# A nanobody interface with a putative HicB family nuclease

The target is a putative HicB family RNase H-like nuclease from Acidobacteriaceae, possibly a single domain of the protein. The site combines a short strand, a helical face and neighboring loops. The binder is a 112-residue nanobody. All structures and binding outcomes here are predictions from modeled complexes, not measurements.

Target sequence: MSQTLEYKGYSGSVLYSADDKILHGRVIGIRDAITYEGTNVRGLEKNFRAAVDEYLQFCEQESKEPDLPFRGTFNVRLGHELHKRAALYAEEHDQKLNRVVHDALEQFLSRS

Starting nanobody: EVQLVESGGGLVQAGGSLRLSCVASGISSRIPNMAWYRQPPGNERDWVATISNFVIINADSVKGRFTVSRDNAKNTLYLQMNSLEPEDTATYYCWDKNLEIWGQGTLVTVSS

Folding the sequences together gives this model.
Amino acid sequence: MSQTLEYKGYSGSVLYSADDKILHGRVIGIRDAITYEGTNVRGLEKNFRAAVDEYLQFCEQESKEPDLPFRGTFNVRLGHELHKRAALYAEEHDQKLNRVVHDALEQFLSRS
Amino acid sequence: EVQLVESGGGLVQAGGSLRLSCVASGISSRIPNMAWYRQPPGNERDWVATISNFVIINADSVKGRFTVSRDNAKNTLYLQMNSLEPEDTATYYCWDKNLEIWGQGTLVTVSS
């Protein structure tokens, strides 16, 4: 069951701050910072949507390309030994390294 | 009368850091939508960074090097500039979107 807000292709987290007694979150999967908060669910959802809209308006006004979430590519740092093992596995099985990583992640994330 | 006053500019060597401040005075006790712009010598004013209640975004040319922040108790907007390059030489202005006013600017000179 999803724990995220969704609007115009952006996903936002929902967290509770016990210290401030407020709901808050941020848009995930992008490099720019978009944050929002609310004292109740309706307010949080309203502010999430407003934050995304404001972000897109600022990008348009400044001719900045908006960050898009979950482009399907990202950089990882595997360390020397794991990188070597993955590359050798890929060569042994006549696969691209990207495919090995994709399949490994898919298998891992499918487990319960 | 509401005024924006920038400070913190000066001469700095390439690779150095500066922290600019923009103090808002007058009847406003909050600075919800503010931005930093800069005007290189002989060029047009360019957008640097924006901060609002929801959004913090930077121009791509300064992402990772500049950080905008604010202190609402002091009615102050900050721009932390790290890893300065000669191309960052400009007069830096703060701008309040809600009041549509500019500060007087503070000169930053980055020597090689």

Numbering is sequential along each chain and follows no antibody scheme. At the start, the binder's CDR2 pairs its backbone with target A33 and T35 and rests against target E54, Y55 and F58, while framework residues meet target D32, E62 and K64. Each round alters the parent, meaning the best design so far, and every replacement is in the binder.

## CDR2 along the strand and helix

With F54Y in place, the binder is predicted to bind about as well as the parent. Tyrosine keeps the hydrogen bonds to target T35 and the packing on N47, A50 and A51. It adds a hydrogen bond to N47 without evident benefit, while binder V55 loses touch with target E54.

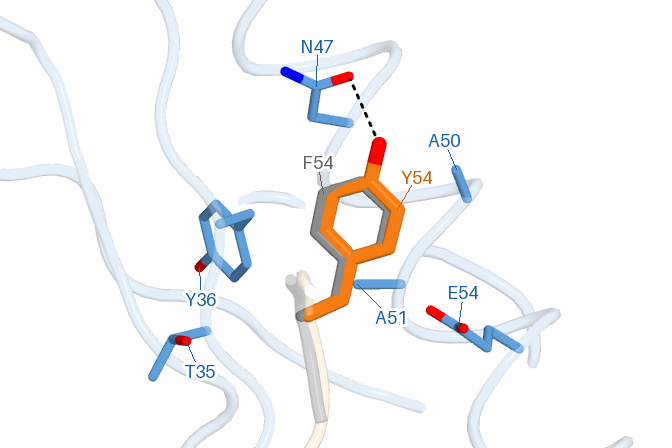
F54Y near target T35, N47, A50 and A51, with the old side chain gray, the new one orange and target residues blue. In every panel, a dashed line is a polar contact in that particular model; the text counts only contacts that most of the models share.

V55M weakens the modeled complex. Valine lies against target E54 and Y55, whereas the methionine variant cannot be placed reliably. A longer, unbranched side chain may fit this spot poorly.

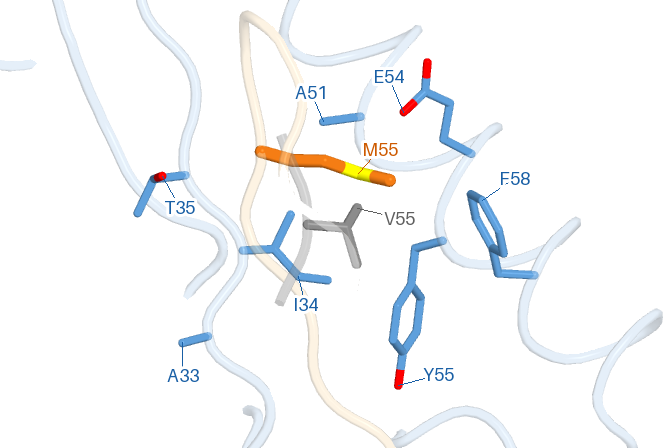
V55M beside target I34, E54, Y55 and F58.

The I57F mutant looks like a step backward in the predictions. Isoleucine nestles against target D32, Y55 and F58. Phenylalanine yields no dependable binding geometry, so crowding by its rigid ring is only an inference.

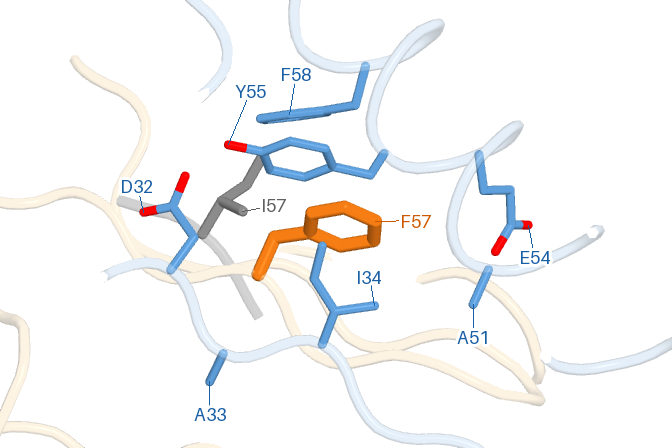
I57F beside target D32, Y55 and F58.

For S52D, predicted binding falls far below the parent's. Serine hydrogen-bonds to target E54. The aspartate variant has no trustworthy placement, but it would probably exchange that bond for repulsion between two carboxylates.

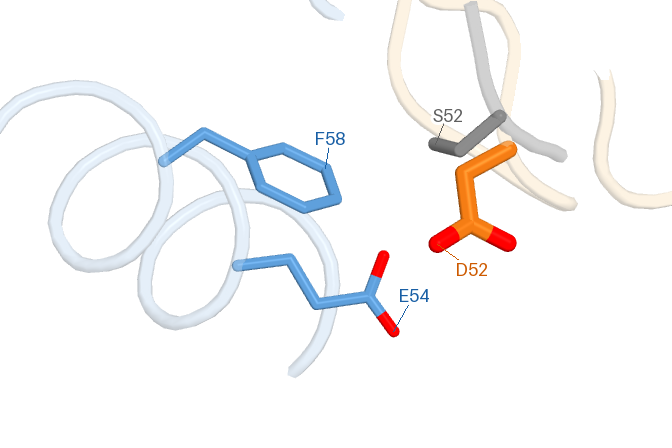
S52D with target E54 and F58.

With N33S and F54R together, the binder is expected to bind better, and this design becomes the parent. In CDR1, serine grazes target E54 and F58, where asparagine grazed only E54. Arginine keeps the backbone pairing with target T35 and the contact with A51, gives up packing on N47 and A50, and forms a salt bridge to E54. Binder I56 also settles against target A33. Neither replacement can be credited alone.

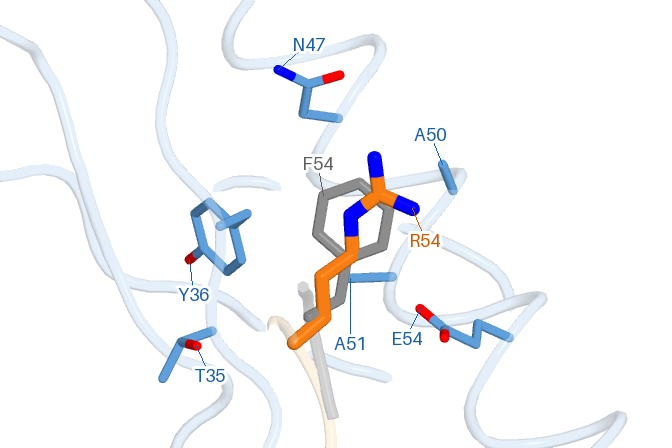
F54R near target T35, A51 and E54.

I57L strengthens the modeled complex and is carried forward. Leucine preserves the parent's contacts with target D32, Y55, F58 and K64 and also reaches C59. Branching farther from the backbone seems to fill this recess better, without the bulk of a ring.

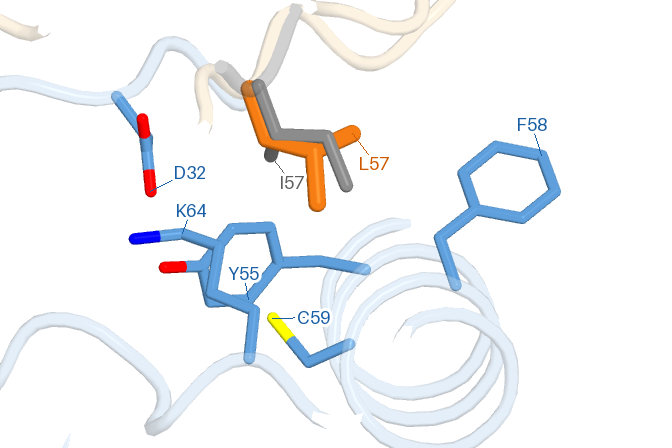
I57L among target D32, Y55, F58, C59 and K64.

The N53L mutant is predicted to be on a par with the parent and is not kept. Both side chains merely skim target T35, which may explain why polarity matters little here.

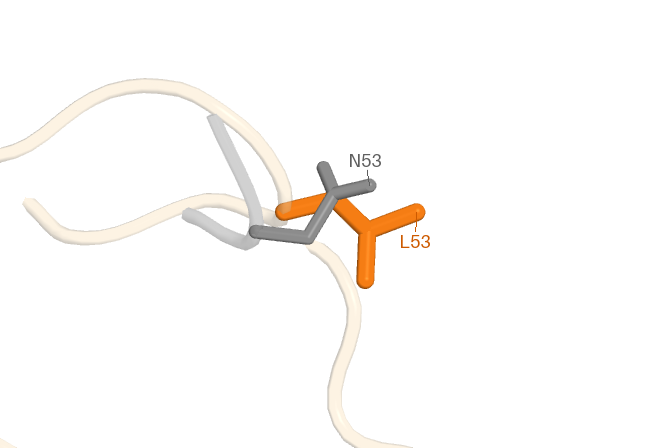
N53L, with no target residue close enough to be drawn.

For V55A, computed binding is far poorer than the parent's. Valine now touches target E54, Y55 and F58, and the alanine variant finds no convincing placement. Since methionine also fares worse, the position appears to need valine's size and shape.

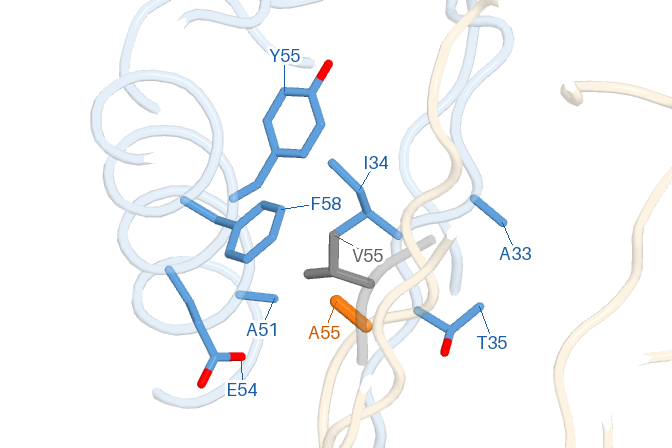
V55A beside target I34, E54, Y55 and F58.

With V55M and L57F combined, the binder is expected to bind far worse. Both parent residues press on target Y55 and F58, and the variant cannot be positioned with confidence. Methionine and phenylalanine were each unfavorable here in the starting design, and together they may overfill this shared surface.

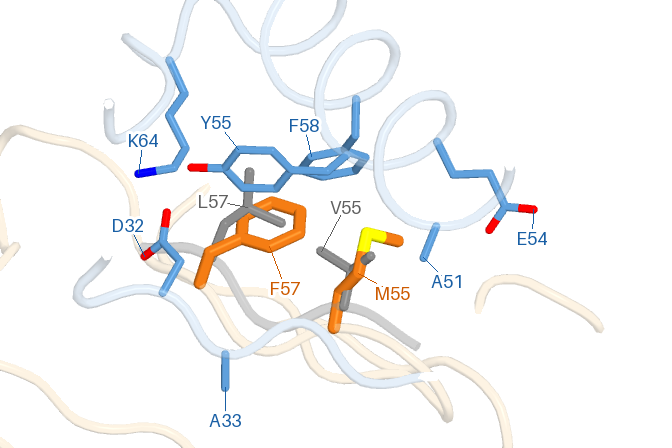
V55M and L57F near target D32, Y55, F58 and K64.

## CDR3 and the strand contact

K97Y strengthens the predicted complex and defines the new parent. In CDR3, lysine touches only target F58. Tyrosine lies against both F58 and Q61 and hydrogen-bonds to E62, suggesting that a ring with a polar tip suits this partly aromatic, partly polar patch. Meanwhile, binder V55 trades target E54 for I34, and binder S52 loses a contact with target F58.

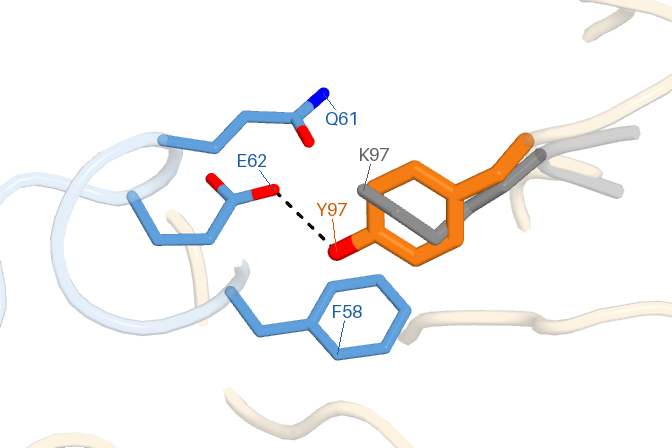
K97Y with target F58, Q61 and E62.

The I56L and Y97G double mutant looks like a large step backward in the predictions. Leucine retains the backbone bond to target A33 but no longer packs on it, and glycine loses all of tyrosine's contacts with target F58, Q61 and E62. Binder V55 shifts from target I34 back to E54. Losing the ring plausibly contributes, although the two effects cannot be separated.

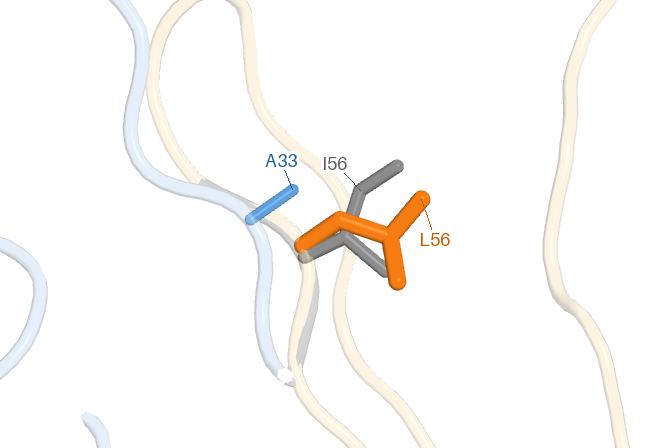
I56L beside target A33.

## CDR2 and its neighbors on the helical face

For R54S, predicted binding is about equal to the parent's, so arginine stays. Serine keeps the backbone pairing with target T35 and the contact with A51, but loses the salt bridge to E54. Binder N58 also loses its backbone hydrogen bonds to target D32 and K64. Neither the bridge nor these bonds appear essential.

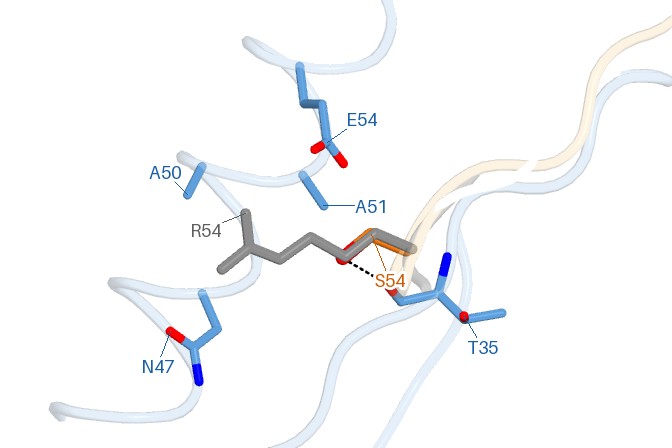
R54S near target T35, A51 and E54.

With S33N and V55M in place, the binder is predicted to bind far worse. Asparagine lacks serine's contact with target F58, and methionine retains only Y55 of valine's partners I34, Y55 and F58. The hydrogen bond from binder S52 to target E54 disappears, as do one bond from binder R54 to target T35 and the contact of binder L57 with target C59.

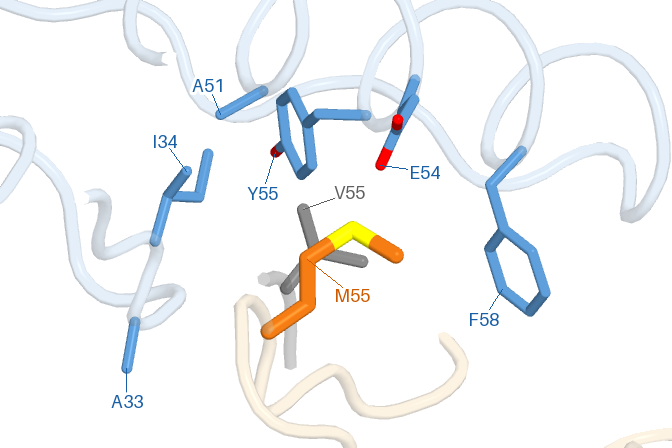
V55M among target I34, E54, Y55 and F58.

V55M alone greatly weakens the modeled complex, so the preceding decline does not require S33N. Methionine touches target E54 and Y55 but leaves I34 and F58. The same three neighboring contacts vanish, and a new hydrogen bond from binder R54 to target N47 does not compensate. The longer side chain probably displaces the surrounding loop.

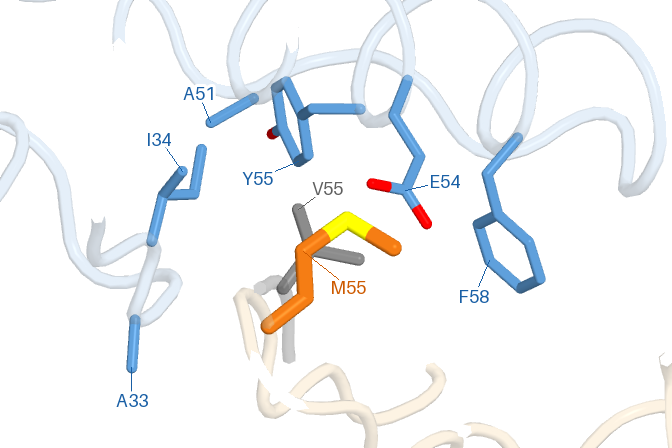
V55M with target A33, I34, A51, E54, Y55 and F58.

The R54Y mutant looks like neither a gain nor a loss in the predictions, and the parent stands. Tyrosine gives up the salt bridge to target E54 but spreads over Y36, N47, A50, A51 and E54 and hydrogen-bonds to N47, while a few contacts elsewhere in CDR2 lapse. Every residue tried here preserves the backbone pairing with target T35, which may explain the position's tolerance.

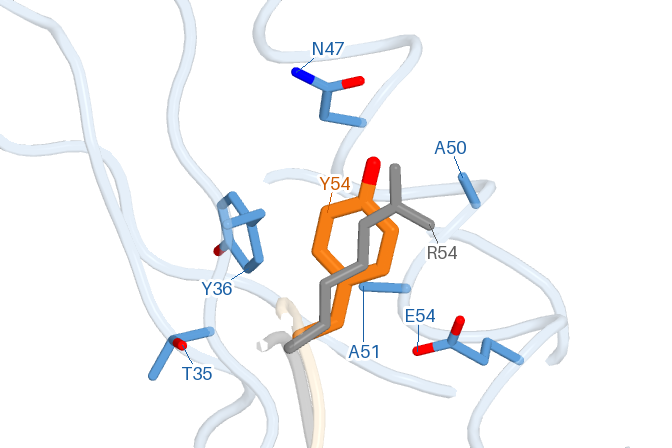
R54Y near target T35, Y36, N47, A50 and A51.

For N53L, now on the parent carrying Y97, computed binding is again essentially unchanged, and asparagine remains. Either residue only brushes target T35, and a new contact between binder S52 and target F58 brings no clear advantage.

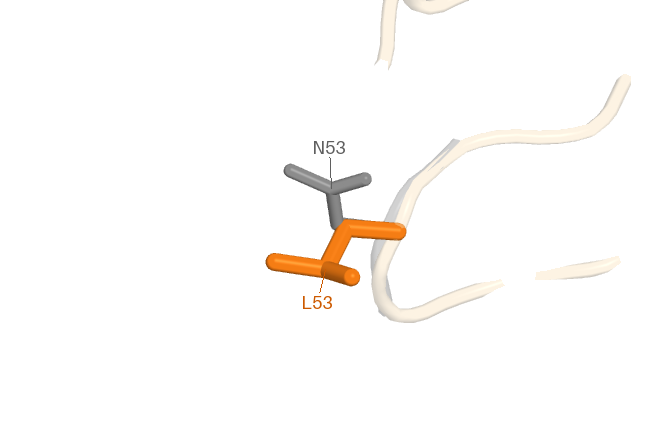
N53L, shown without target residues because none lies close enough.

With V55M and N58Y together, the binder is expected to bind far worse. Methionine keeps valine's contacts with target I34, Y55 and F58 and adds E54, so lost packing at that position is not the explanation. However, binder S52 again loses its bond to target E54, and binder L57 its contact with target C59. Tyrosine lacks asparagine's backbone bonds to target D32 and K64 and just grazes K64. Its share of the decline is unknown, since V55M alone is already very unfavorable.

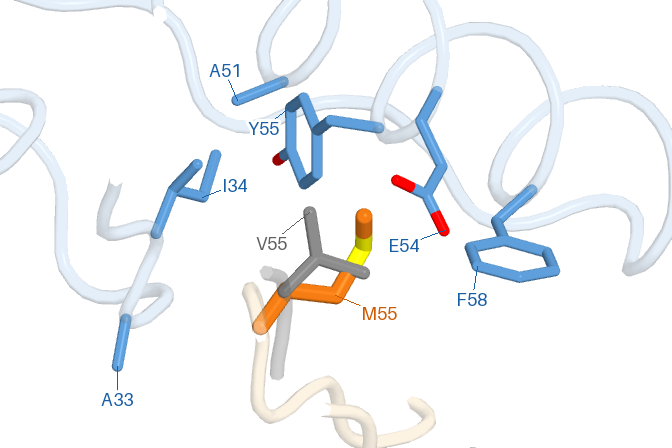
V55M near target I34, A51, E54, Y55 and F58.

## The interface as a whole

The best design carries N33S, F54R, I57L and K97Y. It is predicted to bind far better than the starting nanobody, with moderate confidence in the modeled interface.

Best design: EVQLVESGGGLVQAGGSLRLSCVASGISSRIPSMAWYRQPPGNERDWVATISNRVILNADSVKGRFTVSRDNAKNTLYLQMNSLEPEDTATYYCWDYNLEIWGQGTLVTVSS

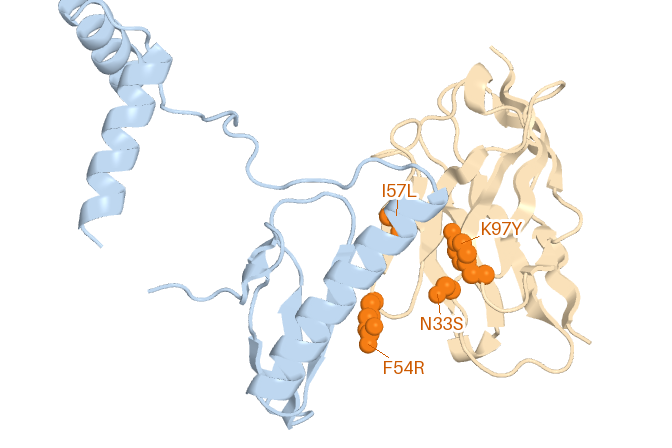
The whole final complex, with the target pale blue, the binder pale orange and side chains that differ from the start as orange spheres.

The predictions favor a binder that pairs the backbone of its positions 54 and 56 with target T35 and A33 and fits closely around target Y55 and F58. That fit calls for compact, branched valine at binder position 55 and leucine at 57, reaching target C59. Tyrosine at 97 covers target F58 and Q61 and bonds to E62, while serine at 52 supplies a small, neutral partner for target E54. S33 and I56 belong to the best design, but their individual contributions are unresolved. The same holds for the untested framework contacts, including binder Y37 with target E62 and binder D60 with target K64.

Binder position 54 accepts varied side chains, and 53 takes asparagine or leucine alike. The predictions disfavor aspartate at 52, methionine or alanine at 55, phenylalanine at 57, and the combination of leucine at 56 with glycine at 97.